Client: My target is a cupin 2 conserved barrel domain protein from Chloroflexales: MNIEEVLHKVQHDGPATSINSEQLNVNLLHLSQGASIPQHINDELDVLFVVIQGTCKLFVDNQTTVLRTGMAAVVPAGRVRALRCTIGPLVYLTCHRRRAPLMPKIPERN

The starting design is a 69-residue minibinder: NEQLEKALEMVREEVGEEAAEALREKIEKIDPSEYGSISFVHPLPDGSKYIVWLEIEGNDLDLFIIKKN

Here is the predicted structure of the unmutated complex.
């Protein structure tokens, strides 16, 4: 993951790049001014948010937090959340644990 | 796939049945042994739009729904 490269080159909204391991899913996202992540729940996973560039409002249940460059928050599983880019471009990182694979691709038989 | 049906339901509730069906059709074309990225834009009559983005790696799914005015 090259954060500086994303900051200078990415223009589209959505996931720009990711790092995944057996334990962690890490995404870097880009949102233009006024773009939002609509209200939703993650009922299984805590999510770490880190703002790399820009400013957003993070809504968690009935609470609003303003996050700008260098700020971080954790949204626990089961909370209603939404996010809006208030000063764009917004580049932010999310991190959560990976779910275990539902089924192995190659069974141990040979 | 329970994660897939959950993702489709989230798209249906937030964007609409047409968008959920479009996502299902795109997913059905993907080889189950691959990972990939599916995205599309769903425009609305008022000039706003949704961007629907699904990241797939093995059996793990990350759904992103972005609203843009």
């Amino acid at each position: 993951m090259n954060i500086e490269e994303v900051l200078h080159k990415v223009q589209h909204d959505g996931p720009a790049t990711s790092i995944n391991s057996e334990q962690l899913n890490v995404n870097l996202l880009h949102l233009s001014q006024g773009a939002s992540i609509p209200q939703h729940i993650n009922d299984e996973l805590d999510v770490l948010f880190v703002v790399i560039q820009g400013t957003c409002k993070l809504f968690v249940d009935n609470q609003t937090t303003v996050l700008r460059t260098g700020m971080a928050a954790v949204v626990p599983a089961g909370r209603v959340r939404a996010l809006r880019c208030t000063i764009g471009p917004l580049v932010y990182l999310t991190c959560h644990r990976r779910r275990a694979p539902l089924m192995p691709k190659i069974p141990e038989r040979n | 796939n329970e994660q897939l049906e959950k993702a489709l339901e989230m798209v249906r509730e937030e964007v609409g049945e047409e968008a959920a069906e479009a996502l299902r059709e795109k997913i059905e074309k993907i080889d189950p042994s691959e990972y990939g990225s599916i995205s599309f834009v769903h425009p609305l009559p008022d000039g706003s739009k949704y961007i629907v983005w699904l990241e797939i790696e093995g059996n793990d799914l990350d759904l992103f729904i972005i609203k843009k005015n």

Where does it sit?

Consultant: Its second and third strands lie against target strands bearing Asn25, Asn27, Leu29 and Leu31, and it also reaches the target loops around Pro15, Pro38 and Arg98. Every structure and outcome here is computed rather than measured. Each trial changes the binder and is compared with the reference, the best design so far.

Client: The first trial changes proline 32 to leucine, glutamate 57 to aspartate and aspartate 60 to glutamine. Pro32 has no lasting contact, both acids pair with target Arg98, and Glu57 also hydrogen-bonds to target Asn20. Will the target be bound less tightly?

Consultant: Yes, far less tightly in the prediction, and no reliable pose emerges. Disturbing both salt bridges may be responsible, but the changes cannot be separated.

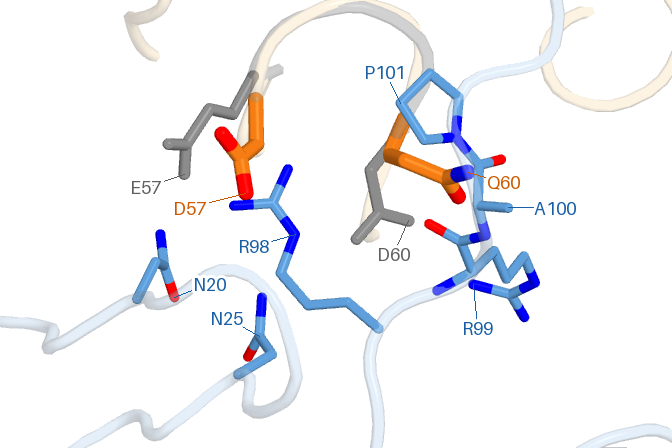
Glutamate 57 to aspartate and aspartate 60 to glutamine, overlaid on the earlier pose near target Asn20 and Arg98, with old side chains gray, new ones orange and target residues blue. The close-ups each come from a single predicted structure, whose polar contacts are dashed; the text follows the consensus of the predictions, so the two can differ.

Client: Take aspartate 62 to phenylalanine, phenylalanine 64 to isoleucine and isoleucine 66 to aspartate. Asp62 hydrogen-bonds to target Asn25 and His96, Phe64 rests on target Pro15, Asn27 and Leu29, and Ile66 meets target Leu31. Do these changes reduce affinity?

Consultant: Yes, predicted affinity falls sharply, and the binder cannot be placed with confidence. Putting grease against polar partners and charge against a leucine probably mismatches this surface.

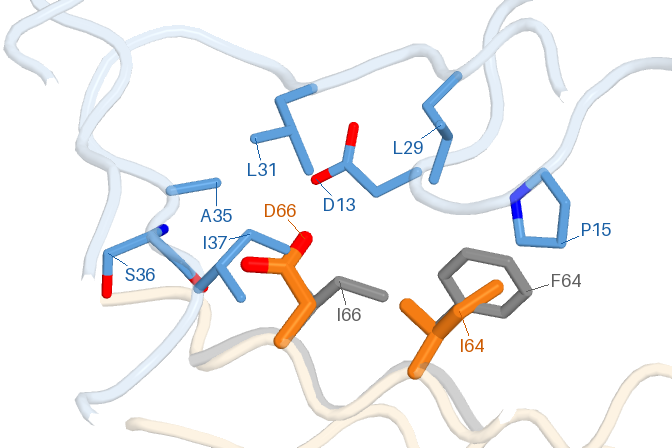
Isoleucine 66 to aspartate and phenylalanine 64 to isoleucine, overlaid on the earlier pose near target Pro15, Leu29 and Leu31.

Client: Next come asparagine 59 to leucine, aspartate 62 to isoleucine and isoleucine 65 to leucine. Asn59 grazes target Pro101 and Leu102, Asp62 has those same hydrogen bonds, and Ile65 touches target Pro38. True or false: this strengthens binding.

Consultant: False; modelled binding gets much weaker, with no dependable pose. As before, a side chain unable to hydrogen-bond replaces Asp62, which makes that position a suspect.

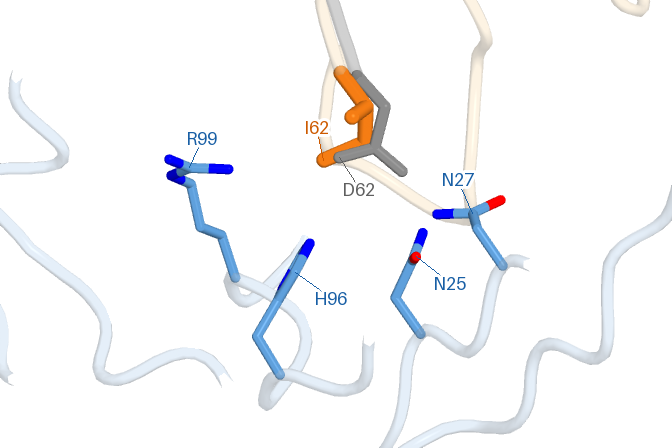
Aspartate 62 to isoleucine, overlaid on the earlier pose near target Asn25 and His96.

Client: Any binding benefit from glycine 36 to glutamine, aspartate 60 to glutamine and phenylalanine 64 to tyrosine? Gly36 has no stable contact, Asp60 pairs with target Arg98, and Phe64 covers target Pro15, Asn27 and Leu29.

Consultant: Yes, a predicted benefit, and this becomes the reference. Tyr64 keeps the ring packing and hydrogen-bonds to target Asn27. Gln60 lies along target Arg98 and Arg99, bonding to the latter's backbone, while Gln36 finds no steady partner. The new bonds plausibly outweigh those that binder Glu57 loses, though no single change can take the credit.

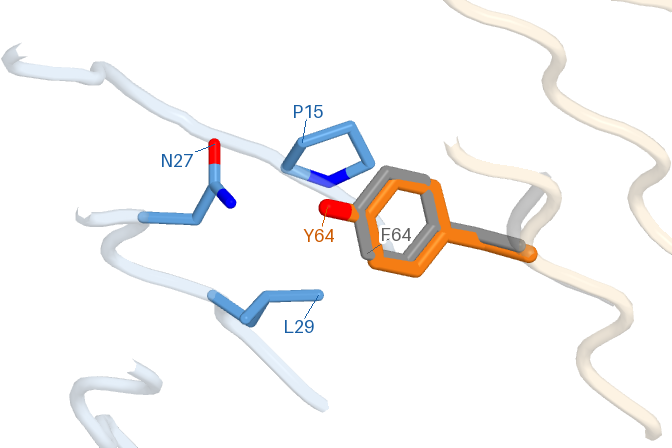
Phenylalanine 64 to tyrosine beside target Pro15, Asn27 and Leu29.

Client: Now isoleucine 51 to threonine, where Ile51 just brushes target Asp13. True or false: this variant binds less tightly than the reference.

Consultant: False; predicted binding is roughly equal, so Ile51 stays. Threonine makes the same marginal contact, which probably contributes little.

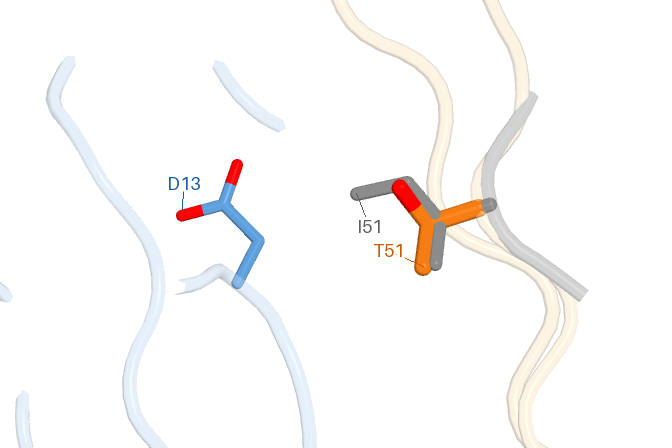
Isoleucine 51 to threonine beside target Asp13.

Client: Consider glutamine 3 to asparagine, lysine 6 to leucine and tyrosine 64 to aspartate. Gln3 hydrogen-bonds to target Arg99, Lys6 pairs with target Asp43, and Tyr64 engages target Pro15, Asn27 and Leu29. Does stronger binding result?

Consultant: No, computed binding weakens greatly, leaving no trustworthy pose. Losing the ring and the salt bridge could both contribute.

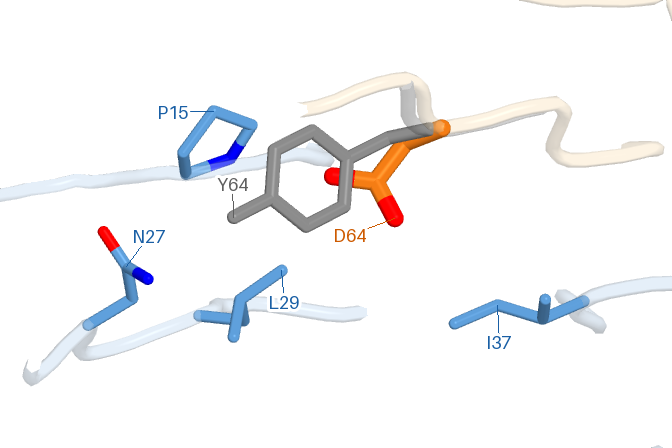
Tyrosine 64 to aspartate, overlaid on the earlier pose near target Pro15, Asn27 and Leu29.

Client: What about glutamine 3 to asparagine, isoleucine 51 to asparagine and glutamate 57 to aspartate? Gln3 bonds to target Arg99, while Ile51 and Glu57 only skim target Asp13 and Arg98, respectively. Will the target be held less tightly?

Consultant: Yes, less tightly, as modelled. Asn51 bonds to the backbone of target Asp13 and Asp57 forms a salt bridge with target Arg98, but the shorter Asn3 hardly reaches target Arg99. The new polar contacts apparently fail to repay that loss and reduced packing elsewhere.

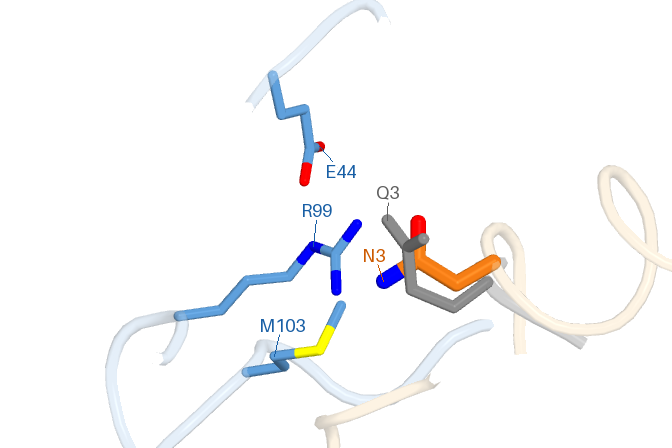
Glutamine 3 to asparagine near target Glu44, Arg99 and Met103.

Client: Does glutamine 60 to glycine reduce affinity? Gln60 lies against target Arg98 and Arg99, with that backbone hydrogen bond.

Consultant: Yes, it reduces predicted affinity. Glycine holds no lasting contact, and binder Gln3 also loses its bond to target Arg99. A side chain here seems to help secure that loop.

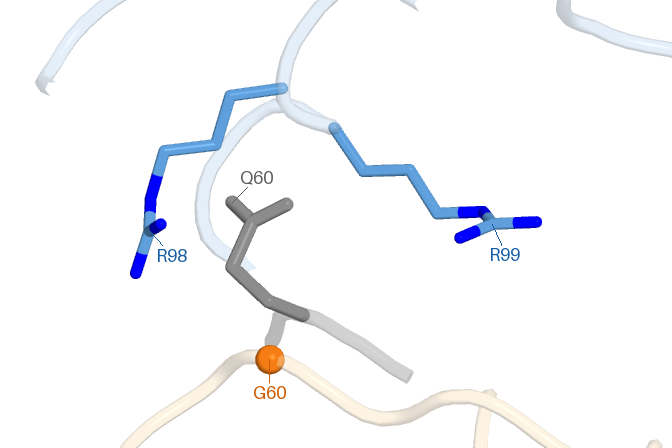
Glutamine 60 to glycine beside target Arg98 and Arg99.

Client: Any benefit from glutamate 55 to leucine? Glu55 sits against target Pro15.

Consultant: Yes, a predicted gain, and Leu55 joins the reference. It covers the same proline, whose nonpolar ring probably suits leucine better than a carboxylate. Hydrogen bonds also appear from binder Tyr35, Trp53 and Tyr64 to the target's Ser18, Asp13 backbone and Thr94, respectively.

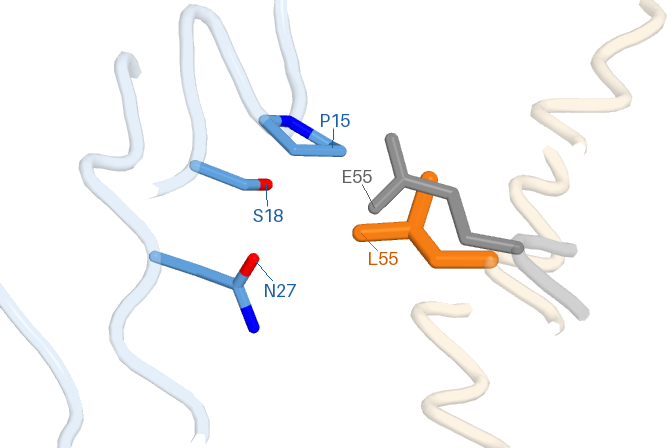
Glutamate 55 to leucine near target Pro15, Ser18 and Asn27.

Client: Next is tyrosine 64 to asparagine. Tyr64 now contacts target Pro15, Leu29 and Asn110 and hydrogen-bonds to target Asn27, Thr94 and Asn110. True or false: the variant binds less tightly.

Consultant: True, it is predicted to bind far less tightly. Asn64 retains only the contact with target Pro15. This isolated change suggests that polarity is no substitute for a ring that covers the surface and carries a hydroxyl out to its partners.

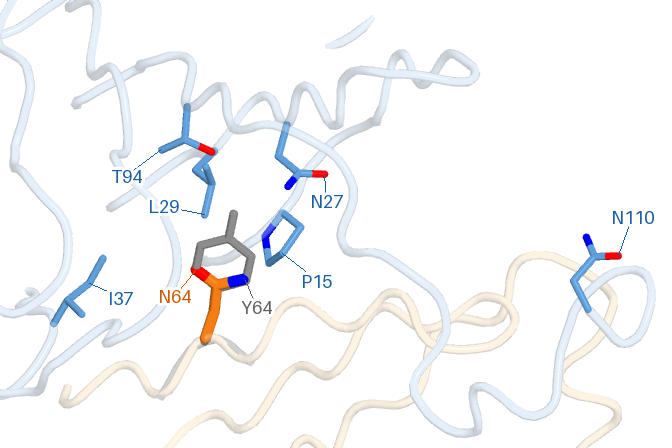
Tyrosine 64 to asparagine among target Pro15, Asn27, Leu29, Thr94 and Asn110.

Client: Does leucine 61 to asparagine bring stronger binding? Leu61 leans on target Pro107.

Consultant: No; computed binding about matches the reference, which keeps Leu61. Asn61 only grazes target Arg99, so the proline contact seems dispensable, or is offset by new packing elsewhere.

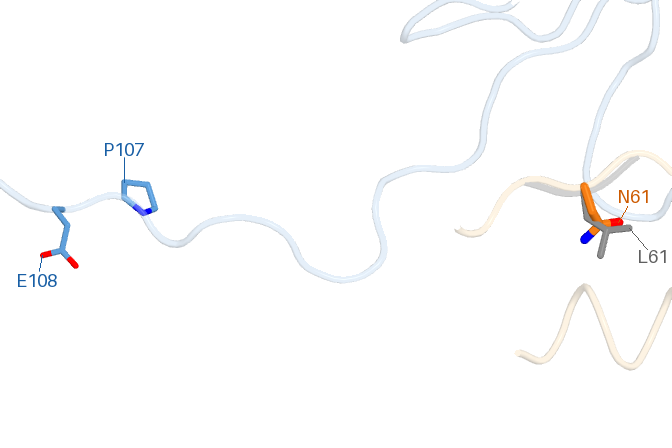
Leucine 61 to asparagine near target Pro107 and Glu108.

Client: Will the target be bound less tightly after asparagine 59 to tyrosine? Asn59, in a binder loop, hydrogen-bonds to the backbone of target Ala100.

Consultant: Yes, less tightly, by prediction. Tyr59 finds no steady partner, and binder Tyr35 loses its bond to target Ser18. A small amide probably fits against that backbone where a bulky ring cannot.

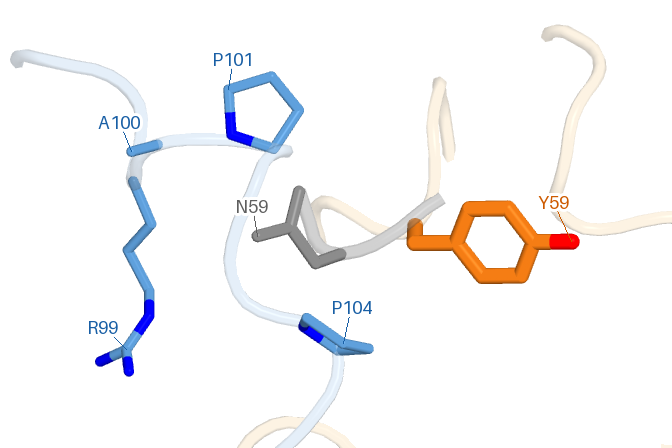
Asparagine 59 to tyrosine near target Ala100 and Pro101.

Client: Take glutamate 2 to aspartate, glutamine 60 to asparagine and isoleucine 66 to histidine. Glu2 skims target Pro104 and Lys105, Gln60 holds target Arg98 and Arg99, and Ile66 contacts target Asp13 and Leu31. Does affinity drop?

Consultant: Yes, predicted affinity drops steeply. Asp2 loses touch, yet Asn60 and His66 keep the same partners, so the contacts explain little. Histidine may be too polar beside target Leu31, but nothing isolates it.

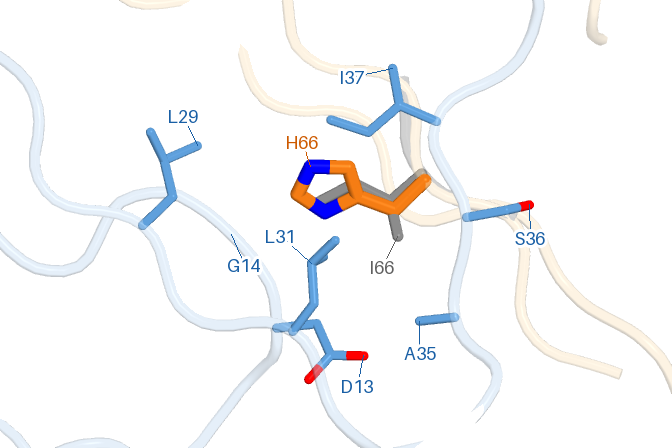
Isoleucine 66 to histidine near target Asp13 and Leu31.

Client: Now glutamate 14 to tyrosine, asparagine 59 to glutamate and lysine 67 to serine. Glu14 touches target Pro38, Asn59 bonds to target Ala100, and Lys67 pairs backbone to backbone with target Ser36. True or false: binding strengthens.

Consultant: False; modelled binding gets weaker. Tyr14 adds a bond to the backbone of target Gln39, Ser67 preserves the backbone pairing, and Glu59 trades its bond for a salt bridge with target Lys105. That trade may be unfavorable, consistent with the result for Tyr59.

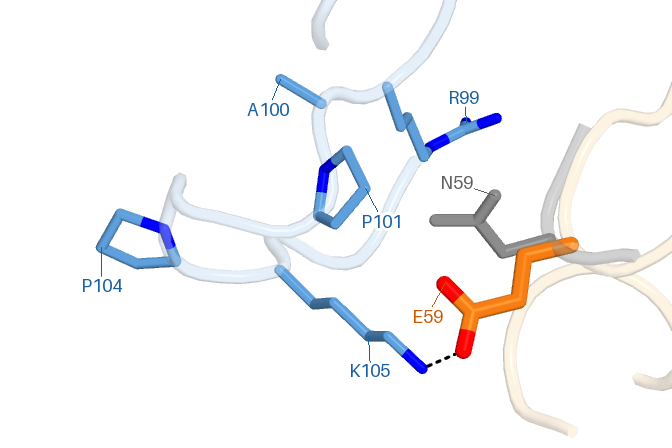
Asparagine 59 to glutamate near target Ala100 and Lys105.

Client: Any binding benefit from isoleucine 65 to phenylalanine? Ile65 currently rests against target Arg109.

Consultant: None. It's a predicted liability. Phe65 meets target Pro38 instead, and binder Lys68 exchanges its bond to the backbone of target Gln33 for a salt bridge with target Asp13. The larger ring may shift how this strand sits.

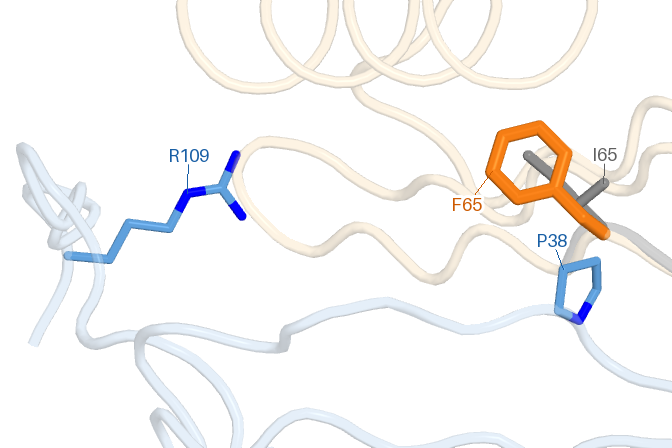
Isoleucine 65 to phenylalanine near target Pro38 and Arg109.

Client: Consider glutamine 3 to aspartate, glutamate 14 to tryptophan and asparagine 59 to tryptophan. Gln3 contacts target Arg99, Pro104 and Pro107, Glu14 meets target Pro38, and Asn59 bonds to target Ala100. True or false: this binds less tightly than the reference.

Consultant: True, much less tightly in the prediction. Trp14 covers target Pro38 and Gln39, but Asp3 scarcely reaches target Arg99 and Trp59 only brushes target Leu102. A loosened grip on the target's C-terminal loop is a plausible cause.

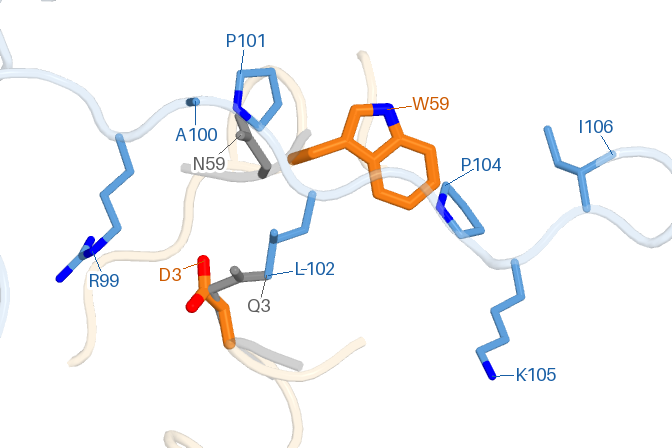
Glutamine 3 to aspartate and asparagine 59 to tryptophan near target Arg99, Ala100, Leu102 and Pro104.

Client: What about tyrosine 64 to aspartate, lysine 67 to arginine and lysine 68 to alanine? Tyr64 has its network around target Pro15 and Asn27, Lys67 pairs with target Ser36, and Lys68 bonds to target Ser32 and Gln33 while touching target Ala35. Does stronger binding follow?

Consultant: No, expected binding weakens greatly. Arg67 keeps the backbone pairing, but Asp64 and Ala68 make only glancing contacts. Losing the tyrosine could be enough, judging by Asn64, though losing Lys68 may add to it.

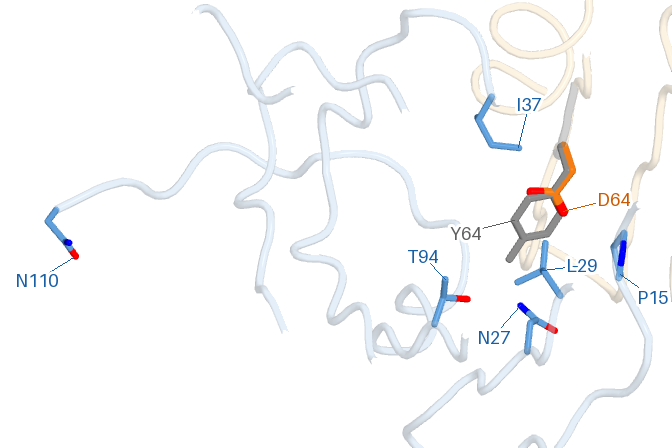
Tyrosine 64 to aspartate among target Pro15, Asn27, Leu29 and Thr94.

Client: Will the target be bound less tightly after glutamate 2 to tryptophan? Glu2 lightly touches target Pro104 and Lys105.

Consultant: No, about equally tightly by prediction, so Glu2 stays. Trp2 settles against target Glu44, a contact that seems too peripheral to matter.

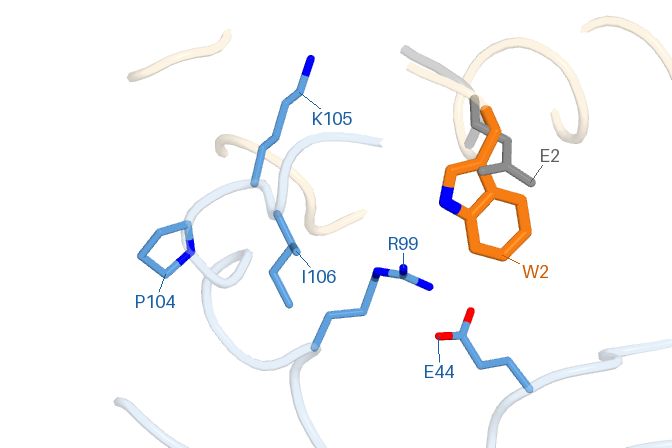
Glutamate 2 to tryptophan near target Glu44, Pro104 and Lys105.

Client: Which design comes out best overall?

Consultant: The one carrying glycine 36 to glutamine, glutamate 55 to leucine, aspartate 60 to glutamine and phenylalanine 64 to tyrosine. Its interface is confidently modelled, and its predicted binding is far better than the starting design's. Its sequence is: NEQLEKALEMVREEVGEEAAEALREKIEKIDPSEYQSISFVHPLPDGSKYIVWLLIEGNQLDLYIIKKN

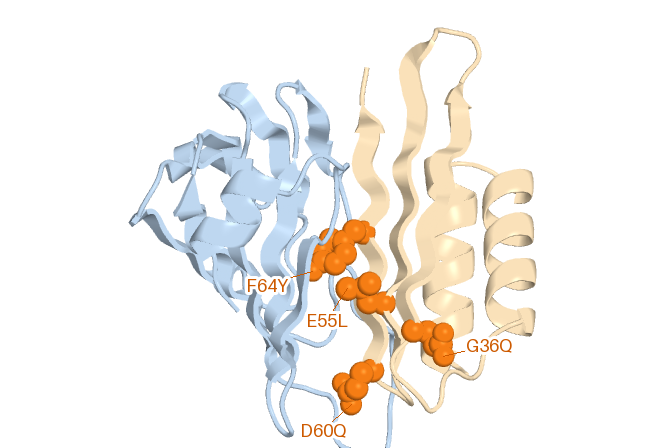
The final complex, with the target pale blue, the binder pale orange and side chains that differ from the start as orange spheres.

Client: So what does this target want from a binder?

Consultant: The predictions favor nonpolar cover over target Pro15 and Leu29, bordered by hydrogen bonds. On the binder, that means tyrosine at 64, whose hydroxyl reaches target Asn27 and Thr94, and leucine rather than glutamate at 55, alongside Trp53. Against the target loop from Arg98 to Ala100, they favor amides that bond to backbone, as binder Asn59 and Gln60 do. Isoleucine is preferred to phenylalanine at binder position 65.

Binder Gln3, Asp62, Ile66 and Lys68 also look worth keeping, though that evidence comes from combined changes. Binder positions 2, 51 and 61 tolerate the single changes tried.

The predictions argue against a small polar residue at 64, glycine at 60 and a bulky ring at 59, and more tentatively against a hydrophobic residue at 62 or a polar one at 66. They also discourage chasing a new salt bridge at the expense of existing packing and hydrogen bonds.